Biochemist: We have the protein YciE and a minibinder of 66 residues.

Target: MADTSATREIFVTGLKNAHAMENQALSIMKPQVSRIENYPEVARRLEEHIRETEGQMTRLEELLQQLDESHSSMKDMALSFTGSMAAMGHTIAGDEIVKNSFANFAFENYEIAAYKSLLTVAELGGFPSATSALQANLQEEQNMAKWIDDNLRTVTTRFVELREAGESAKV

Starting binder: DDDSSSKSKAQQYLEAQILSYELFKAKKNGDPKAIEKVVKQLEKLADNTDDINLKAFALFQILQAQ

Computed backbone of the complex, before any changes:
């Protein structure tokens, strides 16, 4: 980054992108929770993470308001994610708990990188007041990614057990 | 193949955010040549990093460009 004006524009755009990203995360998680029948620990963690994500969106909204950015500009950014949402819908459509776990994990890794890059810009670009909120969001995403990774074996094992028992394994 | 020089993690994360911003501008301007240029840079970032988070970031940005 060559000058302060460009750095500020990059940071503000990045915060709006992150806000839209979290709105998309809600769209991915909420349908999964409503369909889960045989994996209560996954449902419980997703419900918890939905609440975390709503809190992350609030923190981002507060940062953007401190930077004099309007709620309408955040909505405009969210609309640009519509095409990406359709593509992600193919991944999480249907009742496939294992496939959805992979999609969730991939999305969490994307979110981690988004917050790490925003923290880098905040530190180098002179927005230190944003660091606390961004670190809180990052920590929650890191916790969720770790939880998914740690639980892949459990989900996969349960899937095989339900299939072998002739039960509904996909939900 | 690998060469012995590589960007620091901070440089990679800074690059990732710059590319995300450039993609946003290219899409807003309706500039398919600029979009293609950014996509190629994102592919290079994804190929060259050993950080799974940065790989995911780059690949998701490429998906959004389509």
């Amino acid at each position: 980054m060559a000058d302060t004006s460009a750095t500020r524009e990059i940071f503000v755009t990045g915060l709006k992108n992150a806000h839209a990203m979290e709105n998309q995360a809600l769209s991915i998680m909420k349908p999964q929770v409503s369909r889960i029948e045989n994996y209560p620990e996954v449902a419980r963690r997703l419900e918890e993470h939905i609440r975390e994500t709503e809190g992350q969106m609030t923190r981002l909204e507060e940062l953007l308001q401190q930077l004099d950015e309007s709620h309408s500009s955040m909505k405009d950014m969210a609309l640009s994610f519509t095409g990406s949402m359709a593509a992600m819908g193919h991944t999480i459509a249907g009742d496939e708990i294992v496939k959805n776990s992979f999609a969730n994990f991939a999305f969490e890794n994307y979110e981690i990188a988004a917050y790490k890059s925003l923290l880098t810009v905040a530190e180098l670009g002179g927005f230190p007041s944003a660091t606390s909120a961004l670190q809180a969001n990052l920590q929650e995403e890191q916790n969720m990614a770790k939880w998914i990774d740690d639980n892949l074996r459990t989900v996969t094992t349960r899937f095989v057990e339900l299939r072998e028992a002739g039960e509904s394994a996909k939900v | 193949d690998d060469d012995s020089s590589s960007k620091s993690k901070a440089q990679q994360y800074l690059e990732a955010q710059i590319l995300s911003y450039e993609l946003f501008k290219a899409k807003k301007n309706g500039d398919p040549k600029a979009i293609e240029k950014v996509v190629k840079q994102l592919e290079k970032l994804a190929d060259n990093t050993d950080d799974i988070n940065l790989k995911a970031f780059a690949l998701f940005q490429i998906l959004q460009a389509q």

Where do they meet?

Structural biologist: On a mostly helical face of the target. Binder helix 1 lies along target I10, T13 and S117, while helix 3 covers F81, M88 and the stretch around Y110 and A113. All structures and outcomes here are computed, with no experiment behind them. Each design is compared with the reference, the best one so far.

Biochemist: Say we engineer Q64L into the binder. Is the prediction a gain, a loss or no real change in binding?

Structural biologist: A gain. Position 64, on helix 3, rests against target F81 before and after, and binder L63 now reaches target M88. Leucine probably suits that aromatic neighbour better than a polar amide does. This becomes the reference.

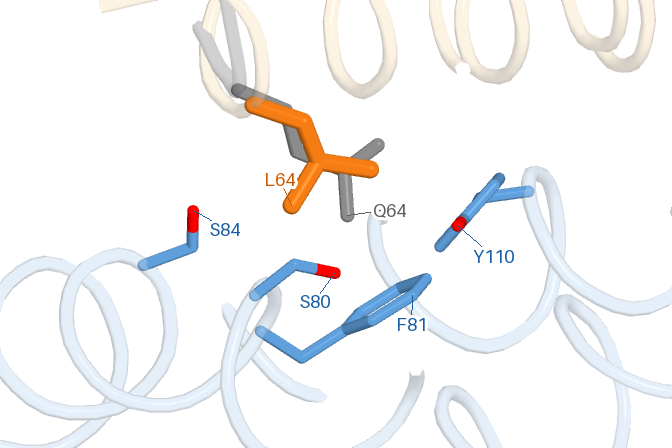
Q64L near target F81, S84 and Y110, with the old side chain gray, the new one orange and target residues blue. Each close-up shows one of several predicted models, with close polar atoms joined by dashes; the discussion ignores those that don't recur across predictions.

Biochemist: Is the F60Q and L64Y variant predicted to bind more strongly?

Structural biologist: No, more weakly. F60 nestles among target M88, A106, F107 and Y110, whereas glutamine keeps only Y110. Y64 leaves target F81 and hydrogen-bonds to target Q24 and Y110. Those bonds may not repay the lost hydrophobic packing, so we keep the reference.

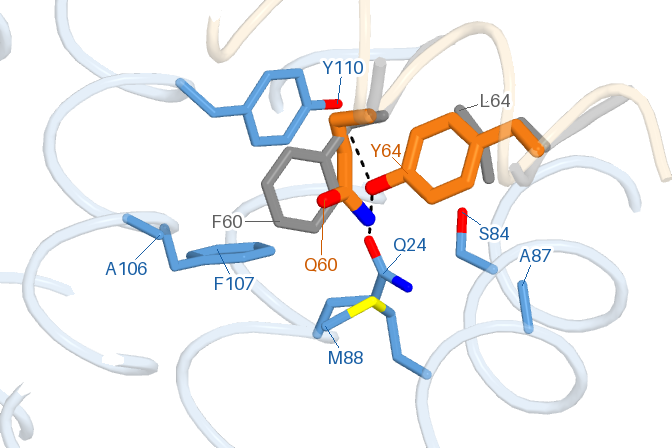
F60Q and L64Y with target Q24, S84, M88, F107 and Y110.

Biochemist: Is modelled binding lower or higher after N53Y and L54Y?

Structural biologist: Much lower, and both are discarded. In the reference, N53 sits against target I112 and A113, and L54 just grazes A113. Two large rings may crowd this spot, but the variant cannot be placed reliably, so its contacts are unknown.

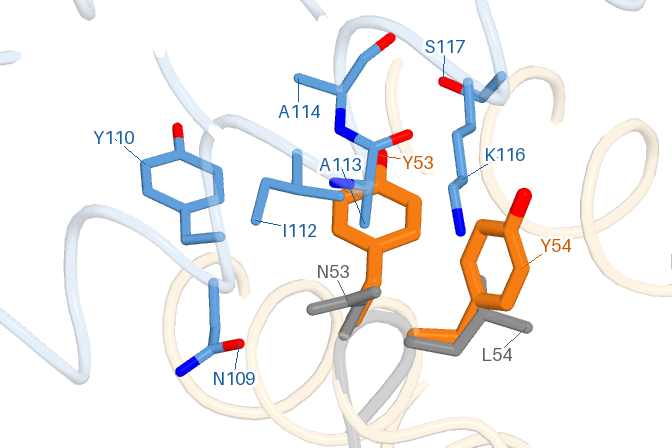
N53Y and L54Y laid onto the earlier design's pose, near target I112 and A113.

Biochemist: What happens to predicted affinity with K27S, L54M and L64F?

Structural biologist: It falls sharply, so the reference stays. Position 27 has no lasting target contact either way, and M54 skims target A113 as leucine does. F64 keeps target F81 and adds M85, Y110 and a backbone hydrogen bond to S84. These contacts don't explain the drop.

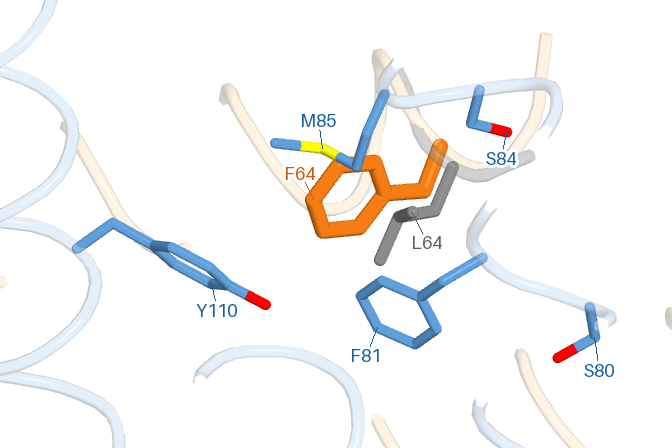
L64F with target F81, S84, M85 and Y110.

Biochemist: True or false: the N53S and L63M variant is predicted to bind less tightly than the reference.

Structural biologist: False; the model has it binding more tightly. S53 retains target I112 and A113 and adds a hydrogen bond to N109. M63 extends from target M88 to M85 as well. A small polar group and a flexible hydrophobic one each seem well placed, though I can't divide the credit. Both carry forward.

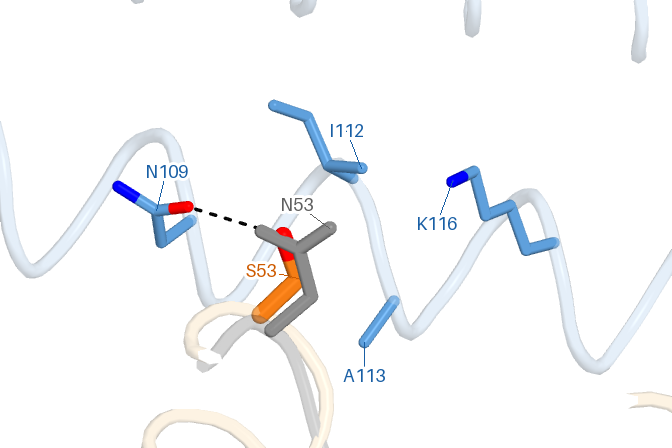
N53S beside target N109, I112 and A113.

Biochemist: Would you expect Y21F, F24W and A46R to help the binder engage?

Structural biologist: Yes, they should help, and all three enter the reference. On helix 1, F21 gives up tyrosine's hydrogen bond to target E9 but still lies against E9, I10 and T13. W24 meets target T13 and M77, as phenylalanine does. Position 46, on helix 2, has no consistent target contact. The larger ring may cover its patch better, but the contacts leave the gain unexplained.

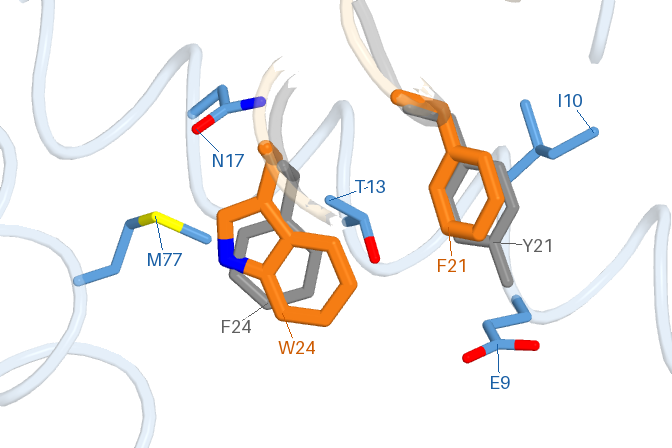
Y21F and F24W with target E9, I10, T13 and M77.

Biochemist: Say we introduce F60I. What is the predicted change in binding?

Structural biologist: A large loss, so F60 stays. Isoleucine holds on to target M88 and Y110 but loses A106 and F107. With this substitution standing alone, I infer that being hydrophobic is not enough here: the pocket seems to need the ring's size and shape.

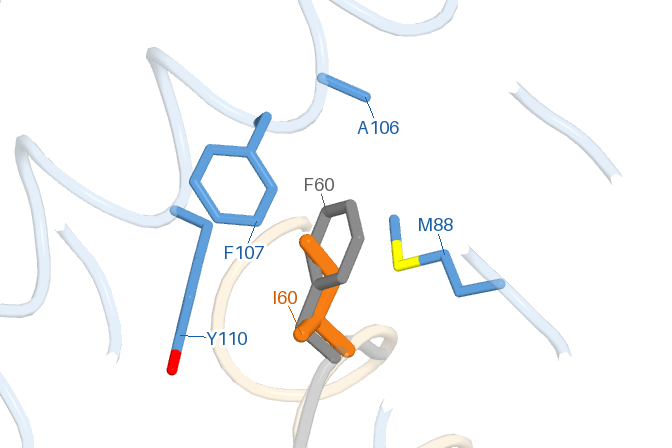
F60I among target M88, A106, F107 and Y110.

Biochemist: Is the K9L, L14A and F60M variant predicted to bind more strongly?

Structural biologist: No, far more weakly, and we drop it. Neither residue at position 9 settles against the target, and A14 loses leucine's faint touch on target V121. M60 keeps target M88, F107 and Y110 but misses A106. That fits a preference for phenylalanine, although the other substitutions may contribute.

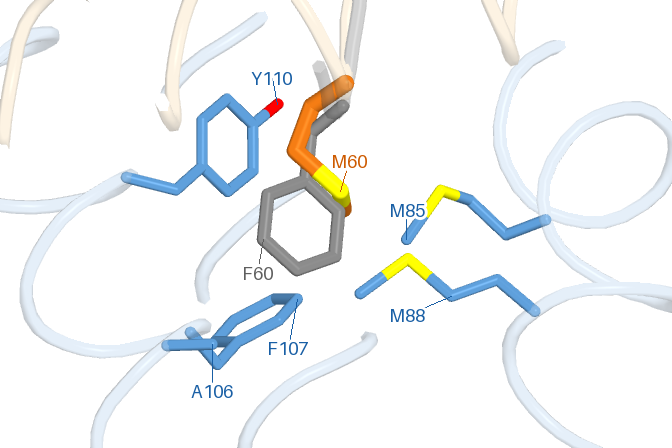
F60M with target M88, A106, F107 and Y110.

Biochemist: Is computed binding lower or higher after Y13F?

Structural biologist: Neither; it is essentially the same, and the reference keeps Y13. Both rings lie across target A113, K116 and S117, suggesting the hydroxyl matters little. Binder S53 also loses its hydrogen bond to target N109, with no evident cost.

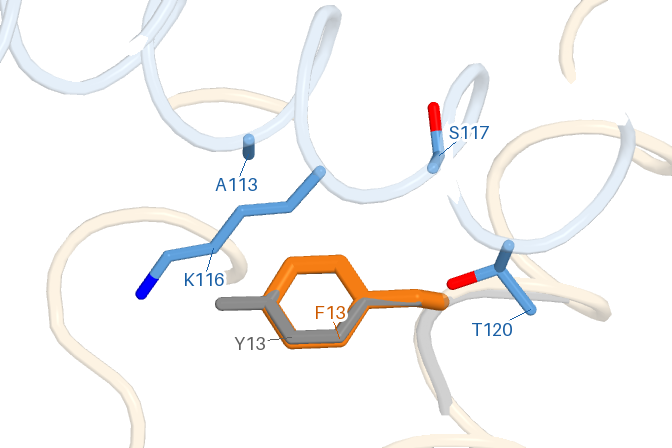
Y13F against target A113, K116 and S117.

Biochemist: What happens to predicted affinity when Y13E and L64V go in?

Structural biologist: It falls steeply, and neither is kept. E13 stays by target K116 and S117 and hydrogen-bonds to T120, but leaves A113. V64 loses target F81 and makes a backbone hydrogen bond to S84. Binder Q17 also settles against target S117. Both substitutions give up nonpolar contact, which may be the problem.

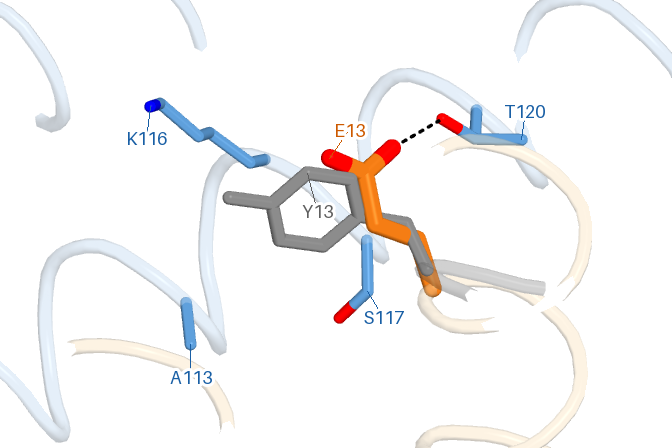
Y13E with target A113, K116, S117 and T120.

Biochemist: True or false: with I18L and A56G, modelled binding is less tight than the reference's.

Structural biologist: True, by a wide margin, so the reference stands. L18 gains a contact with target I10, while binder Q17 loses target L118. A56 fits against target N109 and Y110, but glycine merely brushes Y110. Removing that methyl could leave a gap and loosen helix 3.

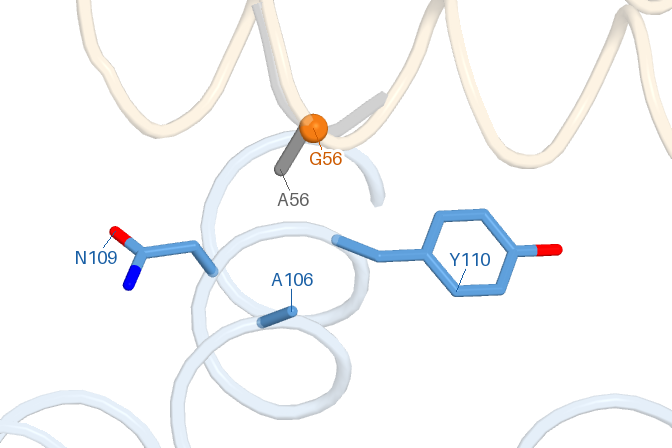
A56G beside target N109 and Y110.

Biochemist: Would you expect Y13N and F21L to help engagement?

Structural biologist: No, they should hinder it badly, and we leave them out. N13 keeps target S117 but trades A113 and K116 for T120, with a hydrogen bond. L21 has the same neighbours as F21. New contacts appear, including a salt bridge from binder K25 to target E9, yet they apparently cannot replace the aromatic rings.

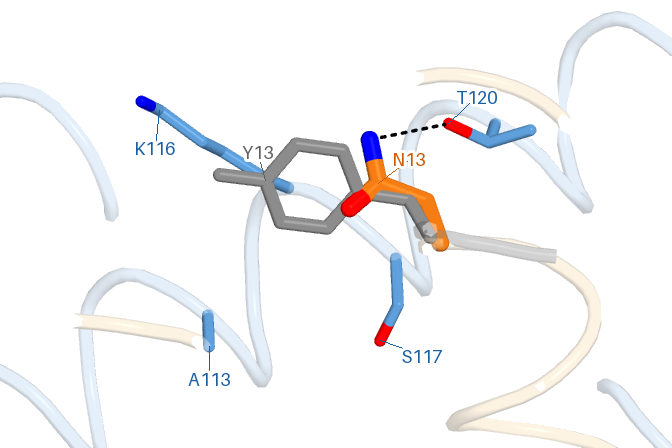
Y13N with target A113, K116, S117 and T120.

Biochemist: Say we engineer in Q17I and Q61E. What does the prediction say about binding?

Structural biologist: A gain, giving a new reference. I17 gives up glutamine's hydrogen bond to target S117 but nestles among I10, S117, L118 and V121, a largely hydrophobic setting that should suit it. On helix 3, E61 turns a glancing contact with target Y110 into a hydrogen bond. Binder Y13 also gains a backbone hydrogen bond with target S117. Either substitution could be responsible.

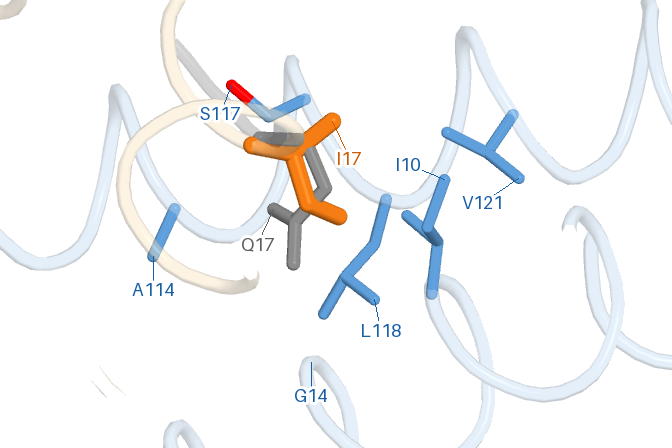
Q17I among target I10, S117, L118 and V121.

Biochemist: Is the F57P, L64A and Q66N variant predicted to bind more strongly?

Structural biologist: No, much more weakly, and it is set aside. In the reference, F57 covers target Y110, A113 and A114, L64 meets target F81 and M85, and Q66 sits in the tail without a stable partner. The variant has no trustworthy placement. Proline may disrupt helix 3, and two sizeable hydrophobic side chains are gone.

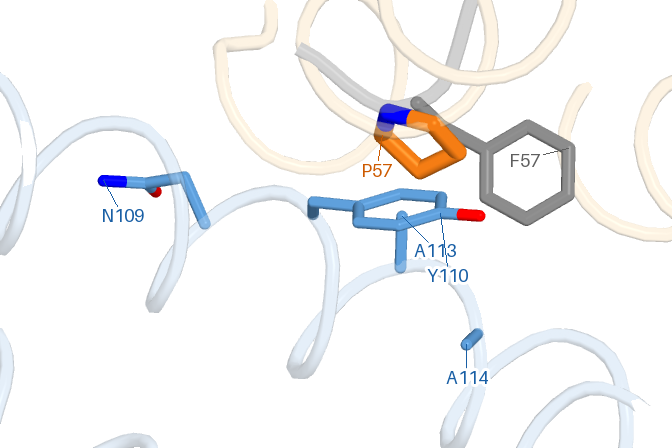
F57P laid onto the earlier design's pose, near target Y110, A113 and A114.

Biochemist: Is predicted binding lower or higher after Y13P and L64T?

Structural biologist: Far lower, so neither carries forward. P13 keeps target S117 but loses A113 and K116, and may strain helix 1. T64 exchanges target F81 and M85 for S84. The hydrogen bond from binder S53 to target N109 disappears too.

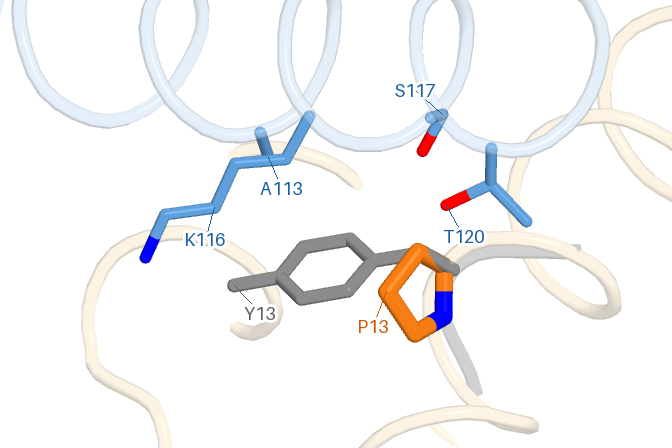
Y13P with target A113, K116 and S117.

Biochemist: What happens to modelled affinity with L14M, W24F and F60Q?

Structural biologist: It falls heavily, and the reference is unchanged. The binder adopts a different pose. Position 14 moves from target M1 to S84, M88 and A106, and position 24 from target T13 and M77 to H90. Q60 is out of the pocket, only skimming target E96 and R163. Losing F60 as an anchor is a plausible cause, though not an isolated one.

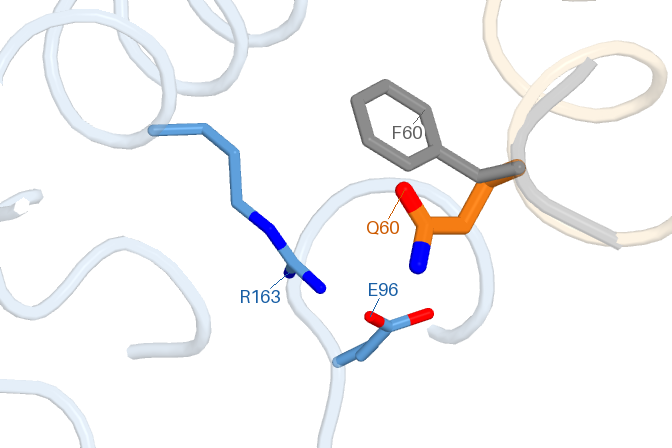
F60Q near target E96 and R163, with the old binder laid onto the new pose.

Biochemist: True or false: the S53Y and E61Y variant is predicted to bind less tightly than the reference.

Structural biologist: True, far less tightly, so we reject it. Y53 reaches target K116 but loses serine's hydrogen bond to N109. Y61 still touches target Y110 but hydrogen-bonds to target N17 instead. Helix 1 also changes: binder K27 gains target F81, L14 loses target M1, and Y13 loses its backbone bond. The added bulk may unseat the binder.

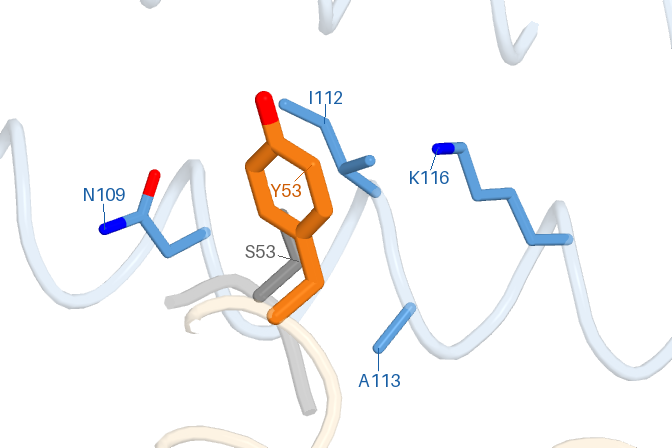
S53Y with target N109, I112, A113 and K116.

Biochemist: Would you expect A10P and S53D to help the binder engage?

Structural biologist: No, they should hinder it greatly, and neither is adopted. P10 grazes target T120 just as alanine does. D53 keeps serine's neighbours but swaps the hydrogen bond to target N109 for a salt bridge with K116. Proline may distort helix 1, or the carboxylate may be costly to bury; the contacts don't settle it.

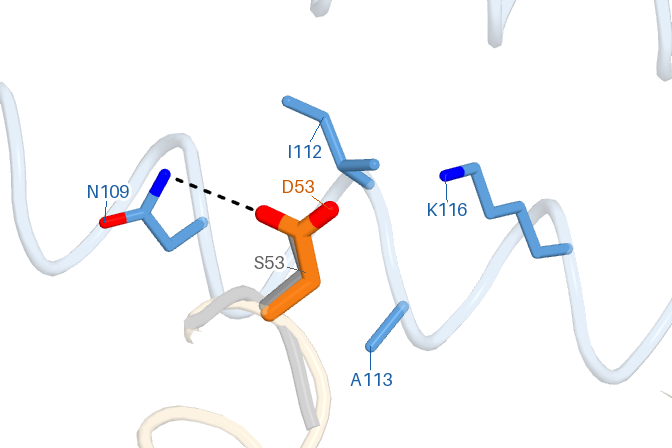
S53D with target N109, I112, A113 and K116.

Biochemist: Which design is best overall?

Structural biologist: The one combining Q17I, Y21F, F24W, A46R, N53S, Q61E, L63M and Q64L. It is predicted to bind far better than the start, with a confidently modelled interface.

Final binder: DDDSSSKSKAQQYLEAIILSFELWKAKKNGDPKAIEKVVKQLEKLRDNTDDISLKAFALFEIMLAQ

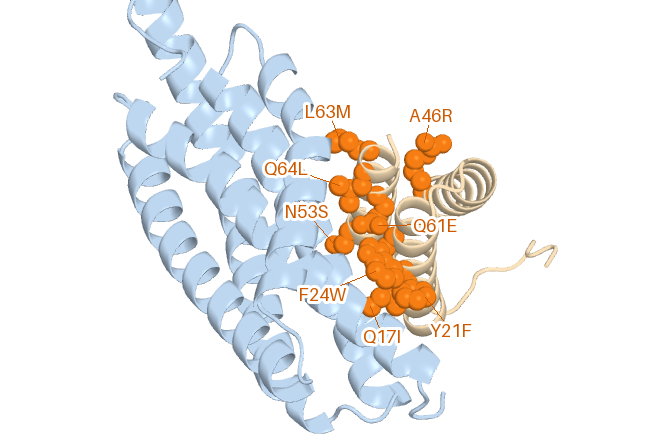
The whole final complex, with the target pale blue, the binder pale orange and side chains that differ from the start as orange spheres.

Biochemist: So what does this target want from a binder?

Structural biologist: The predictions favor a hydrophobic helix 3, with F60 in the pocket of target M85, M88, A106, F107 and Y110, and leucine at 64 against target F81. Those two have support from single substitutions. Around them, the favored design has F57 over target Y110 and A113, M63 against target M88, small S53 and A56 beside target N109, and E61 hydrogen-bonding to target Y110.

On helix 1, they favor tyrosine or phenylalanine at 13 across target A113, K116 and S117, isoleucine at 17 between target I10 and V121, and aromatics at 21 and 24 around target T13.

They argue against replacing F60, removing the ring at 13, putting tyrosine or aspartate at 53 or glycine at 56, and introducing helical prolines, though most of that evidence comes from combined substitutions. Extra hydrogen bonds and salt bridges do not rescue the designs that give up hydrophobic packing.